Mutating a minibinder against a Pseudomonas DUF3077 protein

The target, a DUF3077 domain-containing protein from Pseudomonas: MTHTPNPDAPCHTSPIFLIAPDIDNHTLLEYACVSLASAKVMASDFARDLNGPQGHALLGIQQSIMLGELAVNRVLDNLDPP

The starting binder, 68 residues long: MKKKKNGKEGERERILLRIVANLLKEAAPLLYSIVSSMSDDEEKEKIKKKIEALAKTLESVAEILESI

Backbone model:
């Protein structure tokens, strides 16, 4: 049956995305893309600041972030903004 | 003309996003491992906190991608 909106009752137990329950997938993917771009810059900075094996691991992680950014952008290209 | 989205294309996109989410989730423990391998020097503390923030960011993005 339909929900009864009630400001006093807990409506959800998953807190991670409670701030925006009605956000569409295009908006979620844009947020993910911006976050990945920021993460990519951070990983590059850390890789330059750390020497040896730690820096090499950061470069590998940066490559994973870049792959994710590329994939999200491909999906965004398939979703046509107004 | 807008690009069409059919059921198979949408499913392939979700599979791609799930693969990316898994990569990002696997990257987070590697970042935590880097932090635990670093010395306890005061000068390293700022870098450790930033690497931990990076790991949390990747975990959050992975959860977003899994929700799609």
């Amino acid at each position: 049956m339909t929900h009864t909106p009630n400001p006093d009752a807990p409506c959800h137990t998953s807190p991670i995305f409670l701030i925006a329950p009605d956000i569409d997938n295009h908006t979620l993917l844009e947020y993910a893309c911006v976050s990945l771009a920021s993460a990519k810059v951070m990983a590059s900075d850390f890789a330059r600041d750390l020497n040896g094996p730690q820096g090499h691991a950061l470069l590998g992680i940066q490559q994973s972030i870049m792959l994710g950014e590329l994939a999200v952008n491909r999906v965004l290209d398939n979703l046509d903004p107004p | 003309m807008k690009k069409k989205k059919n059921g198979k294309e949408g499913e392939r996109e979700r599979i791609l996003l799930r693969i990316v989410a898994n990569l990002l989730k696997e990257a987070a423990p590697l970042l935590y491992s880097i932090v635990s391998s670093m010395s306890d020097d005061e000068e390293k503390e700022k870098i450790k906190k930033k690497i931990e923030a990076l790991a949390k960011t990747l975990e959050s993005v992975a959860e977003i991608l899994e929700s799609i």

The site is a largely hydrophobic, helical surface. The binder's first helix runs along target Val75, Gly68, Ile61 and Gln54, and its second along target Phe46, Ala39, Ala32 and Leu28. Nothing here is measured: all structures and binding effects are computed predictions. Each trial mutates the template, the best binder so far, which is initially the starting sequence.

Q: Trial 1 is Leu23→Asn/Ile64→Val/Leu65→Ile/Ile68→Leu. Leu23 has no steady contact, Ile64 touches target Leu28 and Tyr31, Leu65 target Val72, and Ile68 target Asn25, Leu28 and Leu29. Tell me if this compromises predicted binding.

A: No, predicted binding is intact, and the template stays. Leu68 keeps the same partners, Val64 loses target Tyr31, Ile65 only grazes target Ala32 and Val72, and Asn23 makes no contact. This end of the interface seems to accept similar aliphatic side chains.

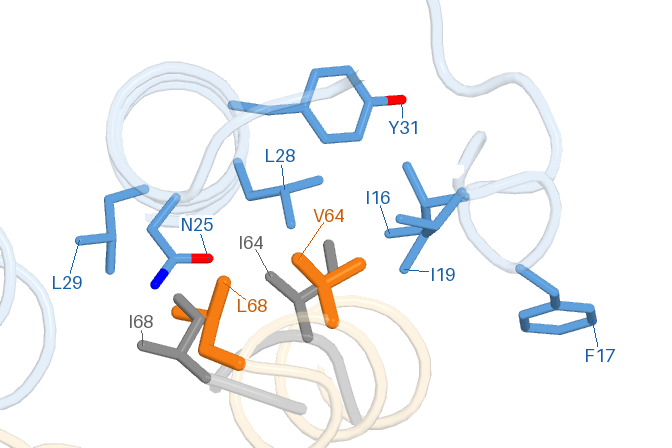
Ile68→Leu and Ile64→Val near target Asn25, Leu28, Leu29 and Tyr31, with old side chains gray, new ones orange and target residues blue. Throughout, dashed lines are the polar contacts of just the one model drawn; only those that persist from model to model count as bonds in the text.

Q: Trial 2 is Glu13→Ser/Leu17→Phe. Glu13 lies against target Val75 and hydrogen-bonds to target Asn78, while Leu17 meets target Leu29 and Val75. Is this variant worth synthesizing for tighter binding?

A: No, it is predicted to bind worse. Ser13 loses the hydrogen bond. Phe17 adds target Ala71 and Val72, but binder Leu65 loses Val72. The ring may crowd its neighbor, though neither mutation is tested alone.

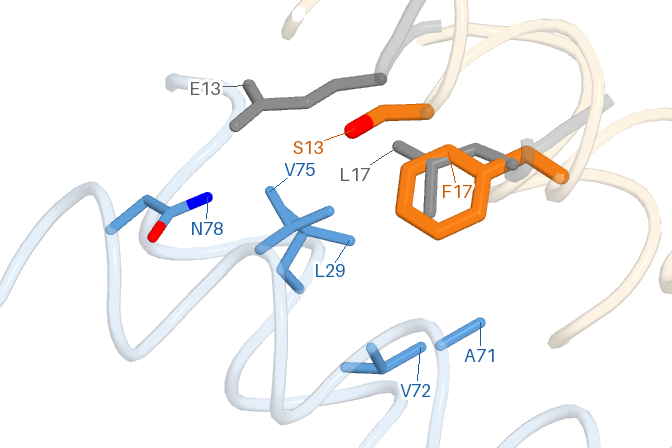
Leu17→Phe and Glu13→Ser beside target Leu29, Ala71, Val72, Val75 and Asn78.

Q: Trial 3 is Leu31→Met/Ile68→Trp. Leu31 rests on target Ile61, and Ile68 on target Asn25, Leu28 and Leu29. Would you expect the hold to loosen?

A: Yes, the predicted hold loosens. Met31 keeps its partner, while Trp68 gains target His26 and Leu79 but gives up Leu28. The indole may fit less neatly than an aliphatic chain, although Met31 could also contribute.

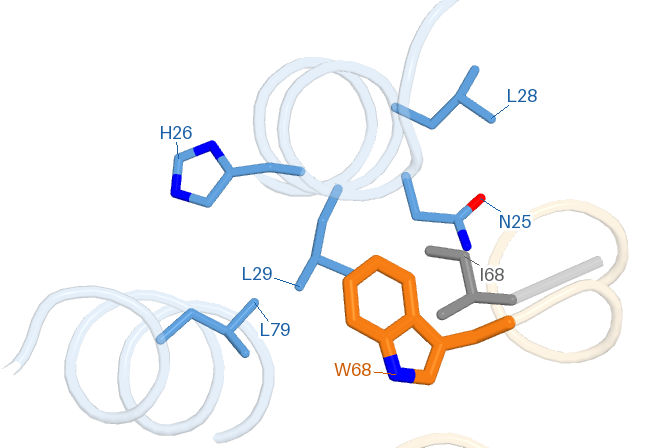
Ile68→Trp among target Asn25, His26, Leu28, Leu29 and Leu79.

Q: Trial 4 is Lys3→Asn/Lys5→Gly/Asn6→Leu/Glu63→Ala. Of these, only Lys5 reaches the target, brushing its Leu79. Tell me if modelled binding suffers.

A: No, it is about the same, and the template stays. The Gly5 backbone hydrogen-bonds to target Asn25, and Leu6 touches target Asn25 and Leu79, while binder Leu30 leaves target Ile61. Contacts from a probably flexible tail may be worth little.

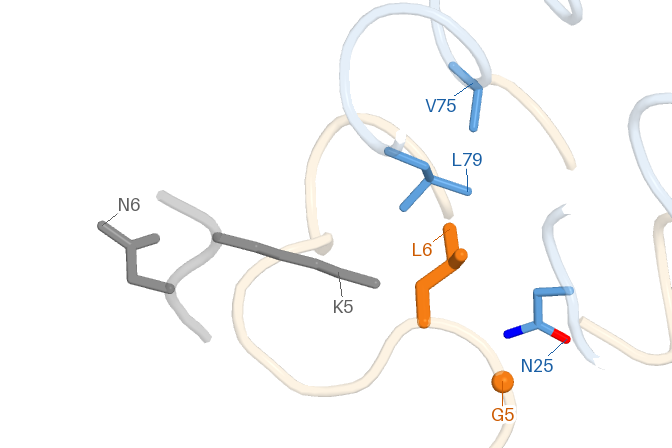
Asn6→Leu and Lys5→Gly near target Asn25, Val75 and Leu79, with the old binder laid onto the new pose.

Q: Trial 5 is Glu9→Ser/Leu17→Gly/Leu30→Val/Leu54→Phe. Glu9 grazes target Asn78, Leu17 meets target Leu29 and Val75, Leu30 target Ile61, and Leu54 target Ala39, Met42, Ala43 and Phe46. Is this one worth making for a tighter grip?

A: No, predicted binding is far worse, and no reliable pose emerges. Glycine could destabilize the first helix, and phenylalanine could overfill the space Leu54 occupies, but the causes cannot be separated.

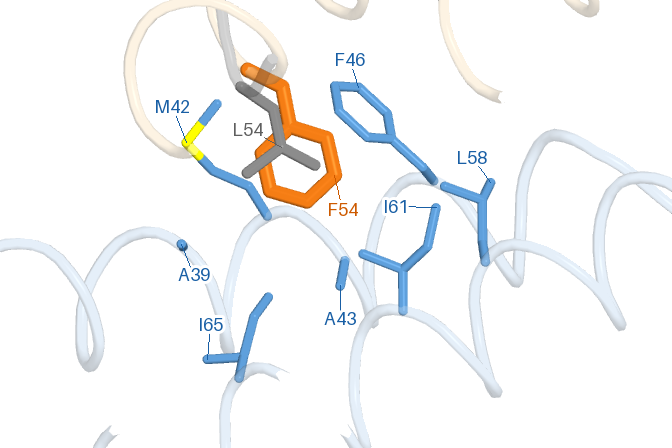
Leu54→Phe with target Ala39, Met42, Ala43 and Phe46.

Q: Trial 6 is Glu9→Arg/Ala27→Leu. Glu9 sits in the tail, just reaching target Asn78, and Ala27 faces target Ile61 from the first helix. Would you expect a looser hold?

A: No, the predicted hold tightens, and this becomes the template. Leu27 covers target Ile61 and Ser64, while Arg9 has no steady contact. Binder Met38 gains target Leu50 and binder Ile47 gains target Phe46 and Leu50, though Leu30 and Leu54 each lose a partner. Leucine plausibly fills space that alanine leaves empty, but Arg9 may contribute.

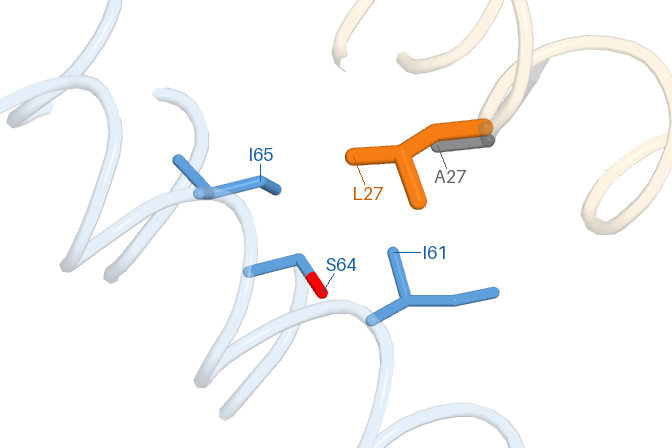
Ala27→Leu opposite target Ile61, Ser64 and Ile65.

Q: Trial 7 is Glu13→Trp/Leu31→Tyr. Glu13 engages target Val75 and Asn78, and Leu31 target Ile61. Tell me if this compromises computed binding.

A: Yes, severely, and the pose shifts. Trp13 lies on target Leu29 and Val75, both of which binder Leu17 loses. Tyr31 has no steady contact, and binder Val20 leaves target Gly68. One or both rings probably push the first helix out of place.

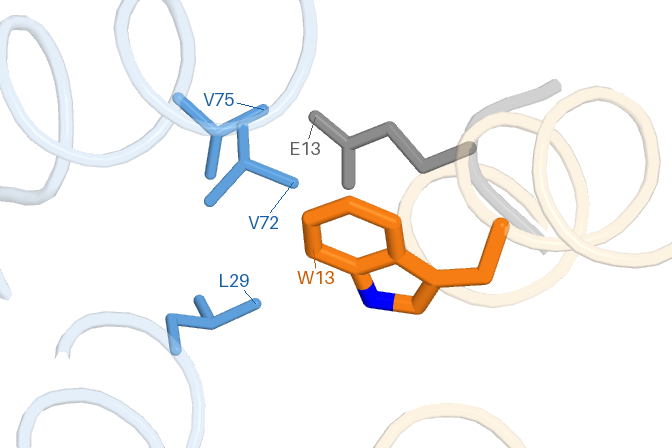
Glu13→Trp near target Leu29, Val72 and Val75, with the old binder laid onto the new pose.

Q: Trial 8 is Leu16→Thr/Ile47→Met/Thr57→Ile/Ser60→Glu. Leu16 touches target Ala71, and Ile47 target Phe46, Asp49 and Leu50. The other two lack steady contacts. Is the variant worth synthesizing for higher affinity?

A: Yes, likely so: predicted binding improves, and it becomes the template. Thr16 switches to target Val75, Met47 keeps the same partners, and Glu60 makes no contact. Ile57 reaches target Met42, which binder Leu54 also regains. Better hydrophobic cover of that methionine may help, though the credit belongs to the set.

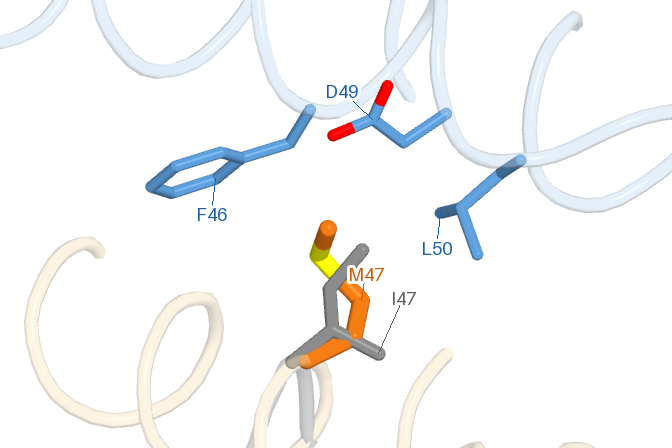
Ile47→Met against target Phe46, Asp49 and Leu50.

Q: Trial 9 is Leu27→Ala/Glu43→Gly/Met47→Glu/Glu60→Ser. Leu27 covers target Ile61 and Ser64, and Met47 target Phe46, Asp49 and Leu50. Neither glutamate contacts the target. Would you expect the hold to slacken?

A: Yes, the modelled hold is far looser. Ala27 scarcely reaches target Ile61, and Glu47 puts a negative charge beside target Asp49. Lost packing and charge repulsion are both plausible causes.

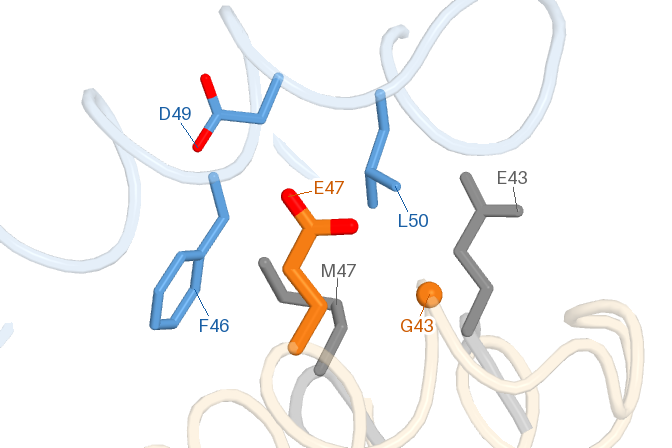
Met47→Glu and Glu43→Gly, shown with target Phe46, Asp49 and Leu50.

Q: Trial 10 is Leu17→Thr/Leu23→Ile. Leu17 meets target Leu29 and Val75, and Leu23 now touches target Ser64. Tell me if predicted binding is harmed.

A: No, it holds about level, and the template stays. Thr17 keeps only target Val75, and Ile23 skims target Ser64. Binder Glu13 picks up target Leu79 and binder Leu65 target Ala32, perhaps compensating. Position 17 apparently does not require leucine.

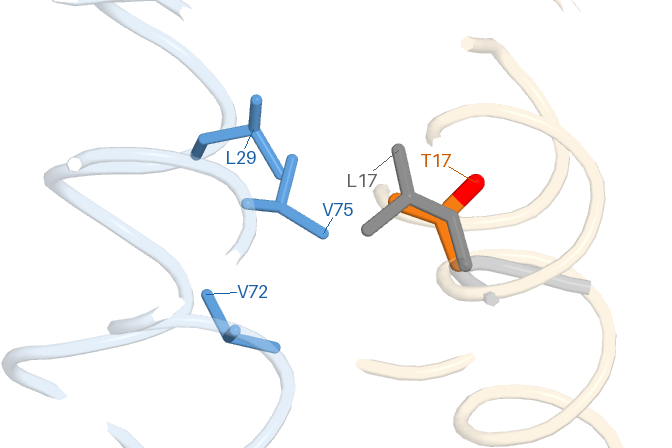
Leu17→Thr near target Leu29, Val72 and Val75.

Q: Trial 11 is Ile51→Leu/Leu58→Tyr/Glu63→Tyr/Ile64→Leu. Ile51 brushes target Phe46 and Leu50, Leu58 sits on target Ile65, Glu63 has no contact, and Ile64 meets target Leu28 and Tyr31. Is this worth making for tighter binding?

A: No, it is predicted to bind far worse. Yet Leu51 packs more closely, Tyr58 adds target Ala39 and Ile61, and Leu64 trades target Tyr31 for target Phe17. The contacts alone do not explain the drop. Burying tyrosine's bulk and hydroxyl at position 58 is one possibility.

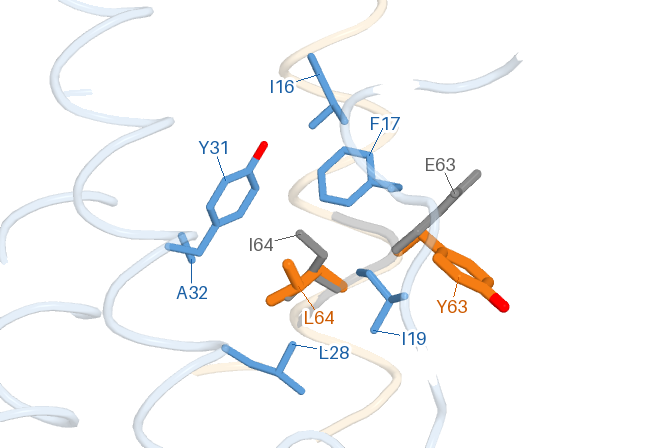
Ile64→Leu and Glu63→Tyr, shown with target Phe17, Leu28, Tyr31 and Ala32.

Q: Trial 12 is Lys3→Asn/Leu31→Ala/Glu43→Gly/Glu63→Ala. Only Leu31 contacts the target, at its Ile61. Would you expect a weaker hold?

A: No, the predicted hold is essentially unchanged, and the template stays. Ala31 hardly reaches target Ile61, but binder Leu27 and Leu30 still cover it, which may explain the tolerance. Glu43→Gly also now looks an unlikely cause of the drop in trial 9.

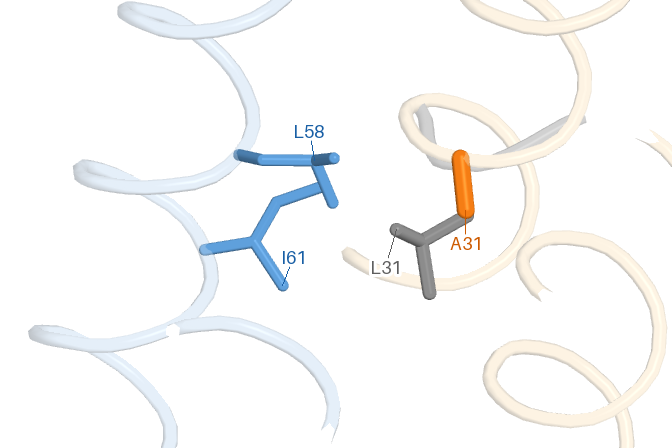
Leu31→Ala beside target Leu58 and Ile61.

Q: Trial 13 is Lys4→Asn/Lys5→Gly/Glu13→Ala/Lys44→Asp. The lysines have no steady contacts, while Glu13 touches target Val75 and hydrogen-bonds to target Asn78. Tell me if this compromises modelled binding.

A: No, it is about the same, and the template stays. Ala13 loses the hydrogen bond and just grazes target Val75. The bond therefore seems dispensable here, which points toward Phe17 as the trouble in trial 2, albeit on a different template.

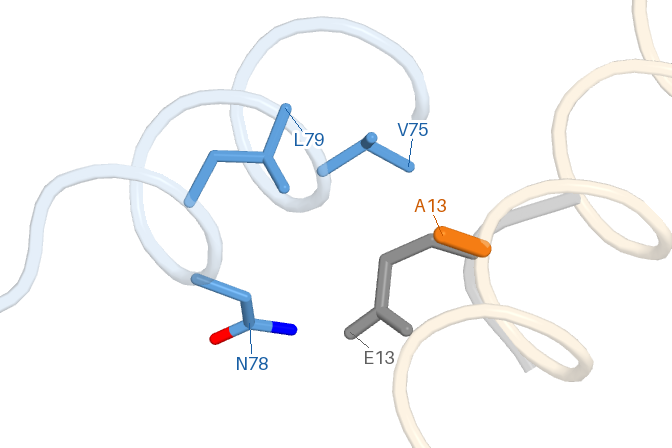
Glu13→Ala near target Val75, Asn78 and Leu79.

Q: Trial 14 is Met1→Asn/Leu30→Gln. Met1 has no steady contact, and Leu30 lies on target Ile61. Is it worth synthesizing for stronger binding?

A: Probably not, since predicted binding looks unchanged, so the template stays. Gln30 still touches target Ile61, perhaps through its methylene groups, leaving the amide in solvent.

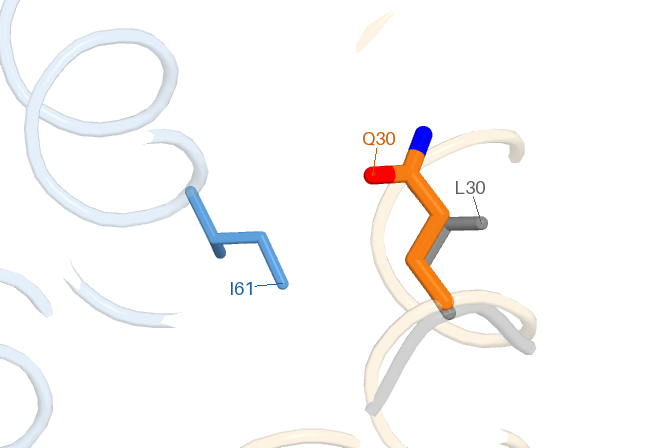
Leu30→Gln beside target Ile61.

Q: Trial 15 is Met47→Asn/Leu58→Gly/Glu60→Arg/Leu65→Lys. Met47 meets target Phe46, Asp49 and Leu50, Leu58 target Ile65, and Leu65 target Val72. Glu60 has no contact. Would you expect the hold to loosen?

A: Yes, the predicted hold loosens greatly, with no dependable pose. Three hydrophobic contact residues go at once. Glycine may also weaken the second helix, and lysine may bury a charge, but no single cause is isolated.

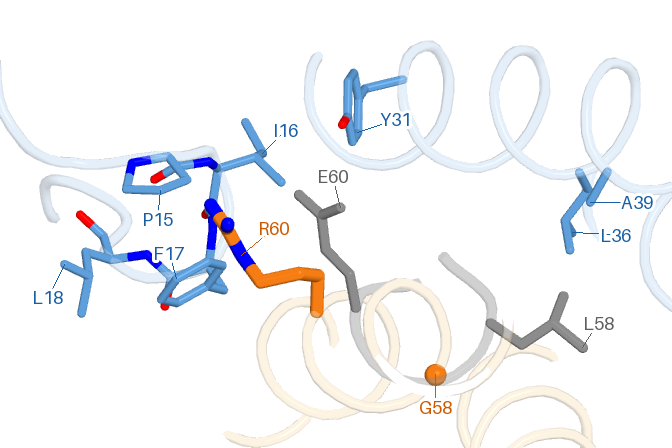
Glu60→Arg and Leu58→Gly with target Phe17, Tyr31, Leu36 and Ala39, the variant laid onto the template's pose.

Q: Trial 16 is Lys4→Gly/Leu30→Gln. Lys4 lacks a steady contact, and Leu30 rests on target Ile61. Tell me if computed binding suffers.

A: No, it is intact, and the template stays. Gln30 again keeps its contact, consistent with an edge position that accepts a polar side chain.

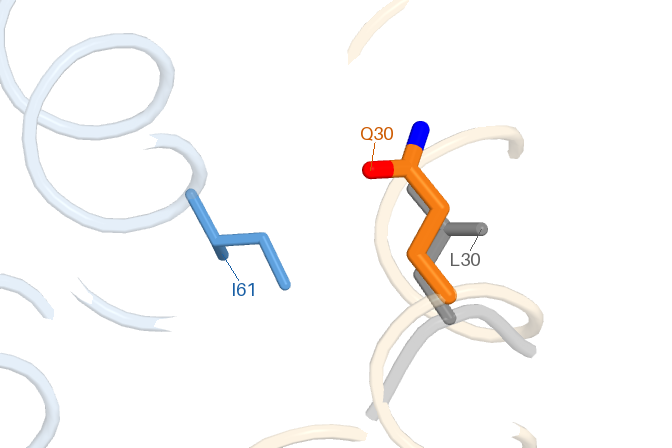
Leu30→Gln next to target Ile61.

The best design is the template from trial 8, carrying Glu9→Arg/Leu16→Thr/Ala27→Leu/Ile47→Met/Thr57→Ile/Ser60→Glu. It is predicted to bind far better than the start, with a confidently modelled interface.

Its sequence: MKKKKNGKRGERERITLRIVANLLKELAPLLYSIVSSMSDDEEKEKMKKKIEALAKILEEVAEILESI

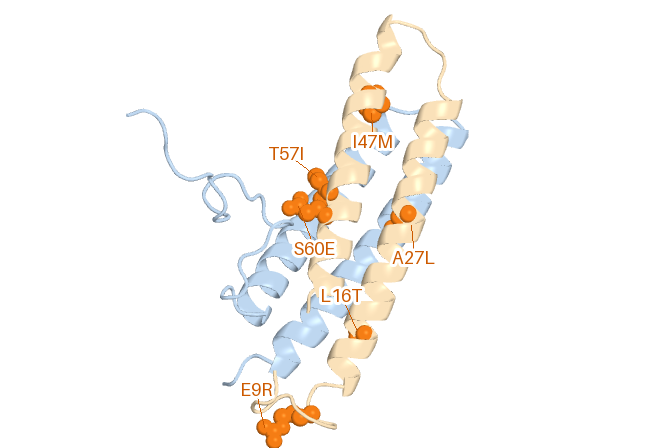
The whole final complex, with the target pale blue, the binder pale orange and side chains that differ from the start as orange spheres.

The predictions favor medium-sized hydrophobic side chains along both binder helices: Leu27 against target Ile61 and Ser64, Met47 or Ile47 against target Phe46 and Leu50, Leu54 and Ile57 around target Met42, and Leu58 on target Ile65. Binder positions 64, 65 and 68 suit aliphatic residues facing target Leu28, Val72 and Leu29. Binder Val20, Leu24, Ile34, Val61 and Ser37, which hydrogen-bonds to target Gln54, also line the interface but are untested.

The binder's tail is tolerant, and Ala13, Thr17, Gln30 and Ala31 each fit without a clear predicted cost. The predictions disfavor variants with aromatic rings at binder positions 13, 17, 31, 54, 58 or 68, glycine at 17 or 58, lysine at 65, or an acid facing target Asp49. Since all these come with other mutations, each warning is an inference.